The binder covered a patch of ferredoxin from Actinomycetes made of loops and short helical stretches. Exposed aromatic and aliphatic side chains lay there alongside acidic residues and open backbone groups.

Target sequence: MKFVVNLDLCESYGICAFTTPDQFELRDDGQLVFRDEAESEYVSPDLDPDAARGAQTAADACPLQAIRMVS

Starting minibinder, 91 residues: SRIRRSQKKIIKKFEKMVKIMKKKAKSKKDRLKARNALKHLKKIKKLYKENVPFEEFKKHTNAMVTLLRYAAPDLFSEAQLEEILAIVNAN

Structure prediction before any mutation:
Amino acid sequence: MKFVVNLDLCESYGICAFTTPDQFELRDDGQLVFRDEAESEYVSPDLDPDAARGAQTAADACPLQAIRMVS
Amino acid sequence: SRIRRSQKKIIKKFEKMVKIMKKKAKSKKDRLKARNALKHLKKIKKLYKENVPFEEFKKHTNAMVTLLRYAAPDLFSEAQLEEILAIVNAN
Repeated sequence: MKFVVNLDLCESYGICAFTTPDQFELRDDGQLVFRDEAESEYVSPDLDPDAARGAQTAADACPLQAIRMVS
Repeated sequence: SRIRRSQKKIIKKFEKMVKIMKKKAKSKKDRLKARNALKHLKKIKKLYKENVPFEEFKKHTNAMVTLLRYAAPDLFSEAQLEEILAIVNAN
């Protein structure tokens, strides 16, 4: 299971990094570090079960629904 | 109008909460949380000043409450956050 971040929808509230810091990190400017690797979508590596649960929490909490879980 | 008074009340509550976050921030992580909260408060104030449709203001208010809930759970009670949601949902 992986997570996907739609960087075009993301408004950088940072909630994902506050709930799930092991998977989501903010740069000093408050933007997701994933923007260094991608412009429109960031696709995670395969997640172990604990990481997948944490990413699901971030996905559920995102007010812009910018994070989705994929198999 | 009643909607404008409600929006102003919400903004004042958010201003106070962000001020507390800034005052209490001790770590780099806390300072990032406070900065993100301030950034989104400024956006909400801009929506108010520009008289953008209430549904857009409500959307960002809901997002700000979610931010505060997760960024500063030790600073703000659920009762405080639910009060703001009650105001925005009452039209």

All structures and binding effects described here were predicted by computation, and none was measured.

In the starting model, the binder's second helix ran along the target loops carrying E11, S12, Y13 and D28, making mostly polar contacts. Its third helix rested on the target's Y13, I15, F18, T19, A61 and P63. This design served as the first lead, and each mutant was built from the current lead and compared with it.

## Mutant 1: K28R, K39L, L67F

For the K28R, K39L, L67F mutant, the predicted strength of binding shrank. In the lead, the binder's K28 formed a salt bridge with the target's D28, K39 grazed the target's E11, S12 and Q31, and L67 lay against its Y13, I15 and F18. The mutant could not be placed reliably on the target. Arginine kept the charge at 28, so lost charge at 39 or added bulk at 67 seemed likelier causes, though none was isolated.

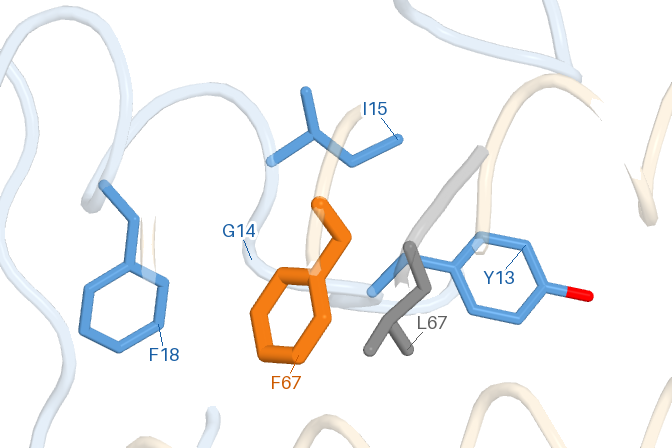
L67F near the target's Y13, G14, I15 and F18, with the old side chain in gray, the new one in orange and target residues in blue. Dashes in these pictures mark polar contacts in a single prediction; a bond that most other predictions lack is treated as absent in the text.

## Mutant 2: H40V, M64I, Y70F

I'd call H40V, M64I and Y70F together a heavy loser for predicted binding. The binder's H40 had hydrogen-bonded to the backbone of the target's E11 and leaned on E11 and Y13, which M64 also brushed. Binder Y70 had covered the target's I15, T19 and A61. Valine cannot make histidine's side-chain hydrogen bond, and phenylalanine lacks tyrosine's hydroxyl, but no dependable complex emerged to show which change mattered.

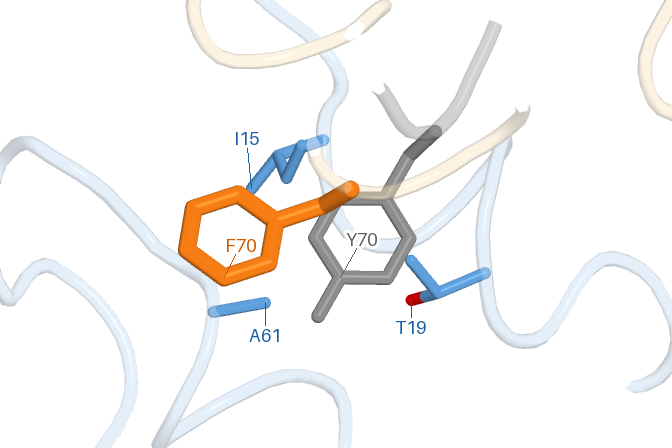
Y70F beside the target's I15, T19 and A61.

## Mutant 3: L32F, K43R, M64K

When L32F, K43R and M64K went into the binder, predicted affinity fell steeply. The binder's K43 had paired with the target's E11, while L32 sat lightly by the target's R27, D28 and G30, and M64 by its Y13. The mutant's position on the target was uncertain. A ring at 32 may have crowded the loop, or a charge at 64 may have been poorly accommodated.

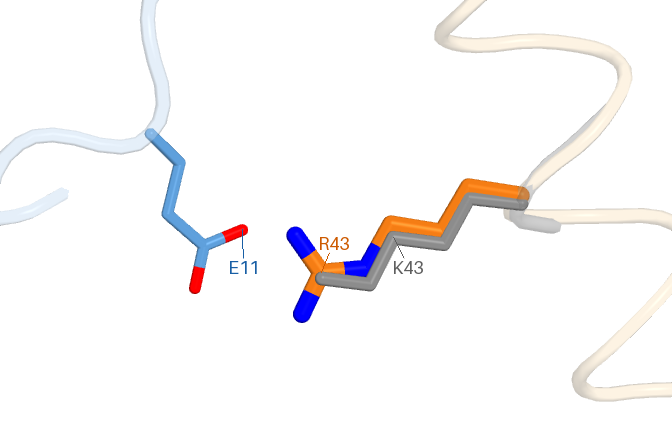
K43R and the target's E11, with the mutant laid onto the earlier design's pose.

## Mutant 4: A63G

The A63G mutation greatly boosted predicted affinity. Alanine's methyl group had pressed on the target's Y13 and P63, whereas glycine only skimmed Y13, I15 and P63. Elsewhere, the binder's N36 gained packing against target Y13 and a hydrogen bond to the backbone of G30, and binder T66 reached target P63. Binder R35 lost its bond to the backbone of target D28.

Glycine usually costs a helix some stability, but removing the methyl probably let the neighbouring side chains seat better. This mutant became the current lead.

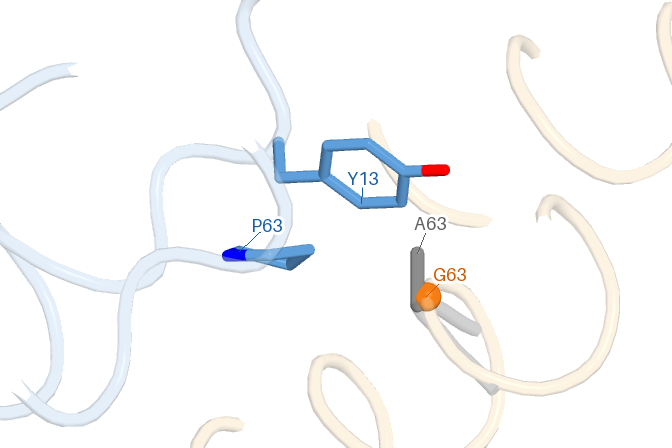
A63G beside the target's Y13 and P63.

## Mutant 5: T66F

For the T66F mutant, the modelled strength of binding dropped sharply. The binder's threonine had fitted against the target's I15 and P63, and phenylalanine yielded no trustworthy arrangement. Although those neighbours were hydrophobic, the space was probably too shallow for a ring.

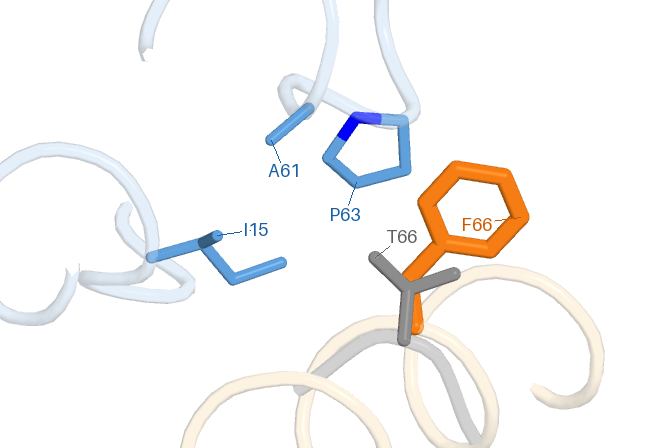
T66F among the target's I15, A61 and P63.

## Mutant 6: K29R

I'd call K29R a winner for predicted binding. The binder's lysine had made no lasting contact, but arginine hydrogen-bonded to the backbone of the target's A17 and F18 and lay against F18. Both side chains are positive, so the gain probably came from the guanidinium group, whose reach and multiple donors suit exposed carbonyls near a helix end. K29R joined A63G in the current lead.

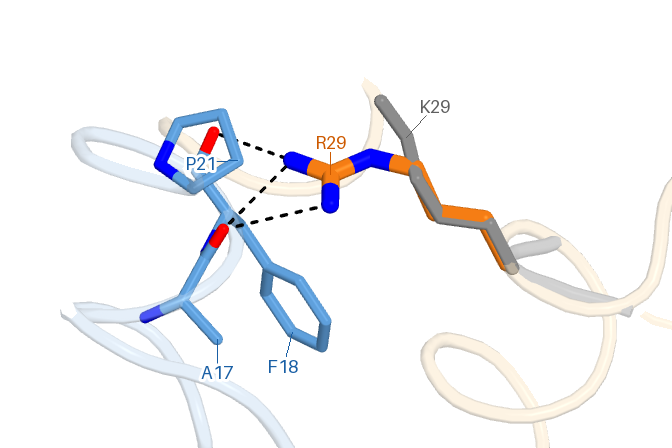
K29R near the target's A17, F18 and P21.

## Mutant 7: L67F

With L67F alone put into the binder, expected affinity fell a long way. In the current lead, leucine nestled against the target's Y13 and I15, while the mutant had no convincing bound position. A broad, rigid ring apparently fitted this site poorly, which suggested that L67F had also contributed to the loss in mutant 1.

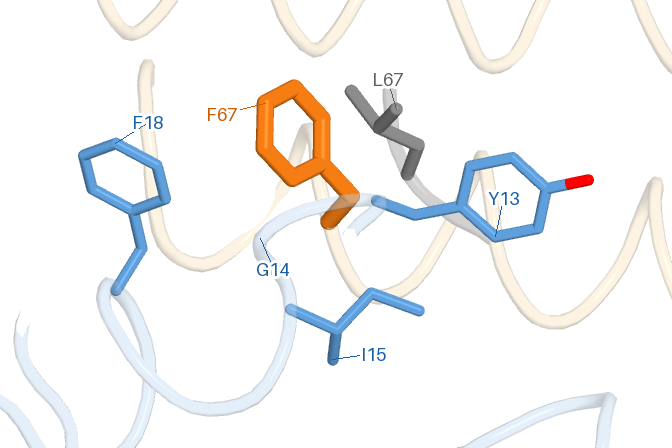
L67F beside the target's Y13, G14, I15 and F18.

## Mutant 8: R29K, K33D, L67S

The R29K, K33D and L67S mutations severely compromised predicted affinity. They removed the binder's arginine at the target's A17 and F18, the lysine chain resting on F18, and the leucine against Y13 and I15. No reliable complex was obtained. Shorter, polar replacements at 33 and 67 could have left hydrophobic surface uncovered, and aspartate brought negative charge toward an acidic target, but the blame could not be divided.

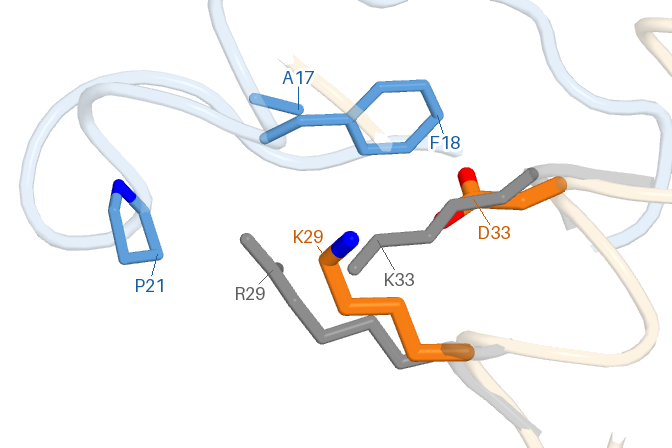
R29K and K33D near the target's A17, F18 and P21, with the mutant laid onto the earlier design's pose.

## Mutant 9: L32M, R35Q, K59I

For the L32M, R35Q, K59I mutant, computed binding weakened greatly. Binder residue 32 moved from the target's D28 to its L26. Glutamine at 35 lost arginine's packing and backbone hydrogen bond at target D29, and isoleucine at 59 lost lysine's faint touch on target L64.

The binder's H60 gained a hydrogen bond to target Y13, but N36 lost its packing there and its bond to the backbone of S12. Loosened loop contacts and the removal of positive charge plausibly both contributed.

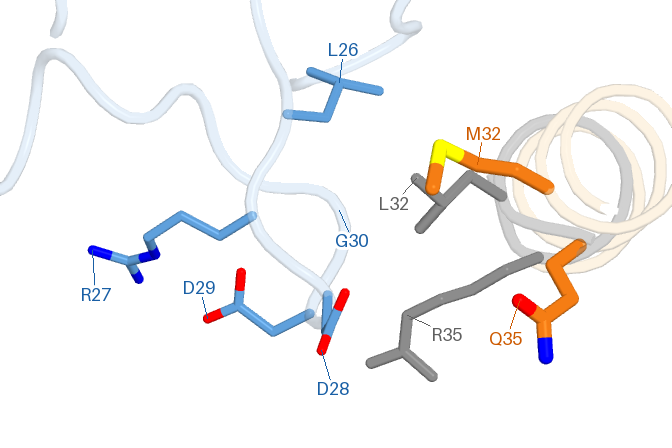
L32M and R35Q along the target's L26, R27, D28, D29 and G30.

## Mutant 10: F54H

I'd call F54H neutral for predicted binding. Neither side chain at this position in the binder's third helix made steady contact with the target, consistent with the lack of effect. The current lead kept its phenylalanine.

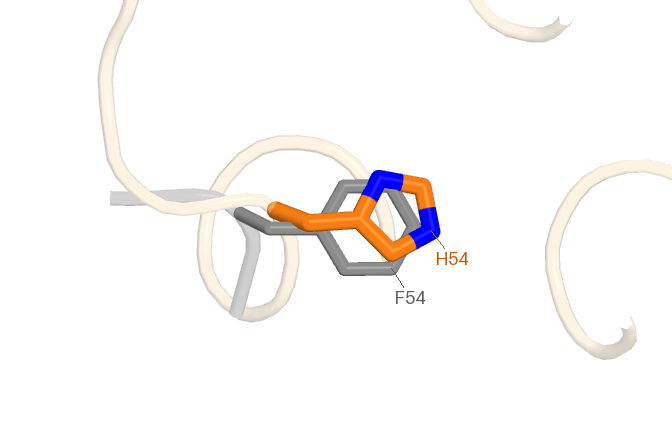
F54H, with no target residue close enough to be drawn.

## Mutant 11: G63Y

When G63Y was put into the binder, predicted affinity plunged. Where glycine had scarcely met the target, tyrosine pressed against its Y13, P63 and L64. The binder's H40 gained a hydrogen bond to the backbone of target S12, but T66 lost its hold on target P63.

That T66 contact had appeared when alanine became glycine. Both results suggested that a side chain at binder position 63 acted as a wedge, however much contact it made itself.

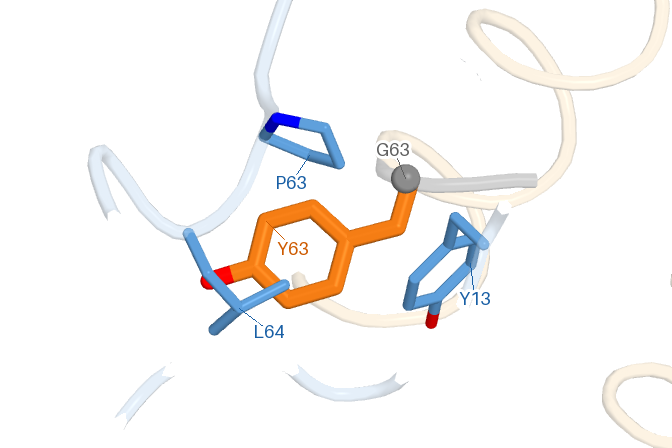
G63Y beside the target's Y13, P63 and L64.

## Mutant 12: K39Y, K59A, A71E

The K39Y, K59A and A71E mutations cut deeply into modelled affinity. The binder's K39 had lain lightly by the target's E11 and S12, K59 by its L64, and A71 against its F18. Where the mutant bound was unresolved. A carboxylate against F18 was one plausible cause, and the overall shift toward negative charge was another.

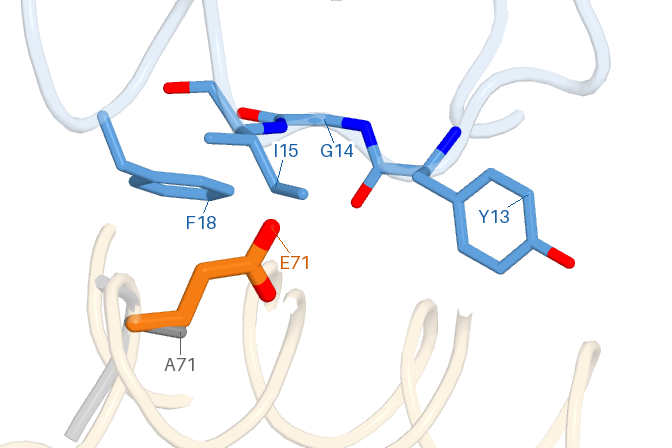
A71E near the target's Y13, G14, I15 and F18.

## Mutant 13: H40L

For the H40L mutant, the predicted strength of binding shrank drastically. Leucine still touched the target's Y13 but lost histidine's packing and backbone hydrogen bond at E11. Farther along the helix, the binder's R29 let go of the target's A17 and F18.

New packing appeared between binder K28, L32 and N36 and target D28, L26 and F18, respectively, without making up the loss. Histidine's polar ring probably helped hold the whole helix in register.

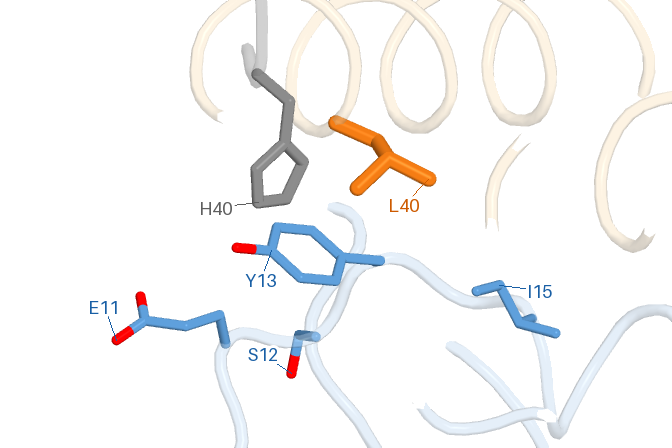
H40L beside the target's E11, S12, Y13 and I15.

## Mutant 14: N36Q

I'd call N36Q a big loser for predicted binding. Asparagine had bonded to the backbone of the target's S12, Y13 and G30 and packed against Y13. Glutamine kept the bonds to S12 and G30 but left Y13 for F18 and L26.

The binder's L32 also shifted from target D28 to L26, and R35 moved its backbone bond from target D29 to D28. The amide was unchanged, so one extra methylene was apparently too long for this site.

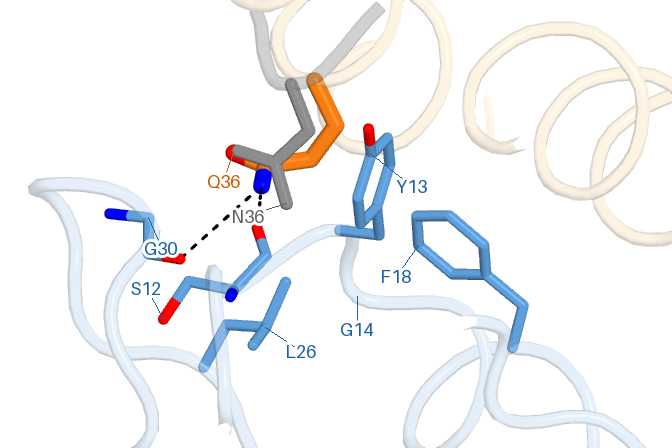
N36Q among the target's S12, Y13, G14, F18, L26 and G30.

## Mutant 15: K28I

Once K28I was in the binder, computed affinity fell markedly. The salt bridge with the target's D28 vanished, and isoleucine found no steady partner. Nearby, binder R29 stopped packing on target F18, L32 left target D28, and R35 lost its bond to target D29. Although binder H40 gained a bond to the backbone of target S12, the charge pair seemed to have steadied this end of the helix.

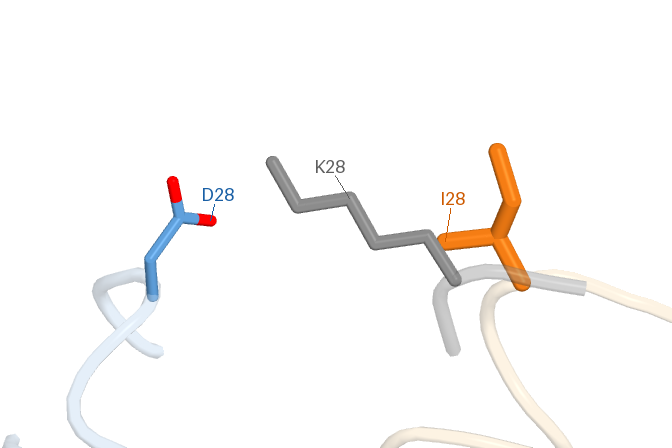
K28I and the target's D28.

## Mutant 16: A71S

The A71S mutation badly compromised predicted affinity. Serine touched the target's F18 as alanine had, and the binder's L67 gained contact with that ring too, so the contacts did not explain the loss. Burying a hydroxyl without a partner, or weakening the helix, might have been responsible.

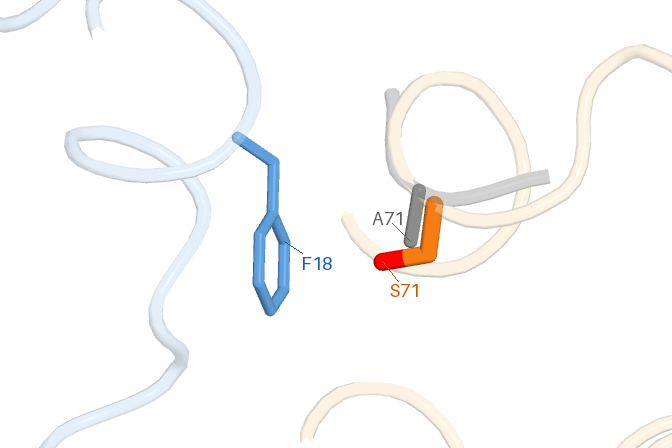
A71S beside the target's F18.

## Mutant 17: E15K, F54H, K59R

For the E15K, F54H, K59R mutant, the predicted strength of binding grew. The binder's K59 had merely grazed the target's L64, whereas arginine formed a salt bridge with its E11. Binder positions 15, in the first helix, and 54 made no steady target contact before or after.

F54H had been neutral alone, and the new bridge made K59R the likeliest contributor. It was not isolated, however, and E15K might have helped through longer-range attraction to the acidic target. All three mutations passed into the current lead.

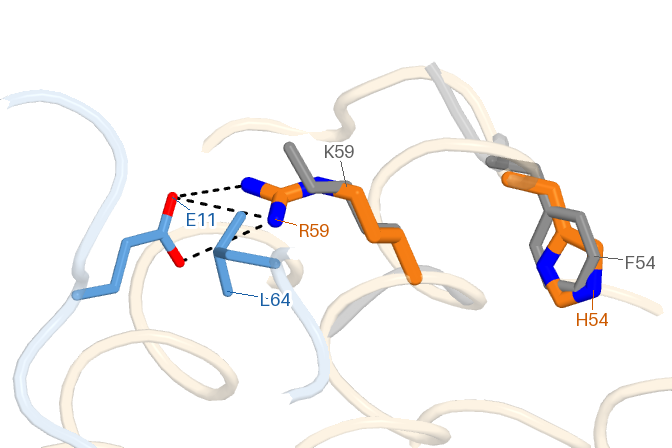
K59R and F54H, shown with the target's E11 and L64.

## Mutant 18: L67Q

I'd call L67Q a major loser for predicted binding. The binder's leucine had sat among the target's Y13, I15 and F18, and glutamine gave no credible complex. An amide of roughly similar size probably could not substitute for hydrocarbon here. Taken with L67F, this suggested that the site required both nonpolar character and a particular shape.

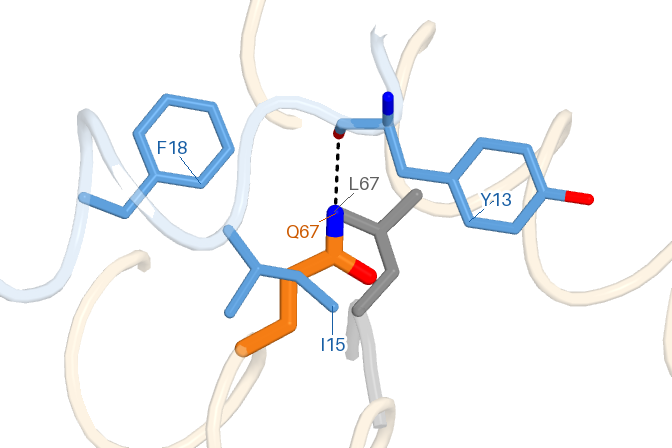
L67Q among the target's Y13, I15 and F18.

## The resulting design

The best design overall was mutant 17, which carried E15K, K29R, F54H, K59R and A63G. Its predicted binding was far better than that of the starting design, and its interface was modelled with confidence.

Final sequence: SRIRRSQKKIIKKFKKMVKIMKKKAKSKRDRLKARNALKHLKKIKKLYKENVPHEEFKRHTNGMVTLLRYAAPDLFSEAQLEEILAIVNAN

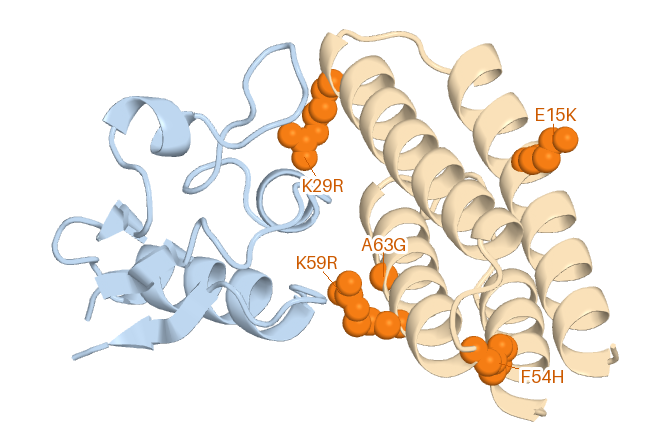
The whole final complex, with the target in pale blue, the binder in pale orange and side chains that differ from the start as orange spheres.

## What this target wanted

The predictions favored a close, nonpolar fit over the target's Y13, I15 and F18, with leucine at binder position 67 and alanine at 71. Glycine at 63 and a compact threonine at 66 suited the surface by the target's P63. Binder Y70 covered the target's I15, T19 and A61, and binder K33 rested on F18, though neither was changed alone.

Along the target's loops, the predictions favored polar side chains of the right length: binder N36 for the backbone of S12, Y13 and G30, and H40 for that of E11. Positive residues lined the rim, with binder K28 pairing with target D28 and R29 gripping the backbone of A17 and F18. Binder R35 at target D29 and R59 at target E11 also fitted this pattern, on evidence from combined mutations only.

The binder changes to avoid, by these predictions, were aromatic rings at 63, 66 or 67, polar groups at 67 or 71, a longer amide at 36, and aliphatic replacements at 28 or 40.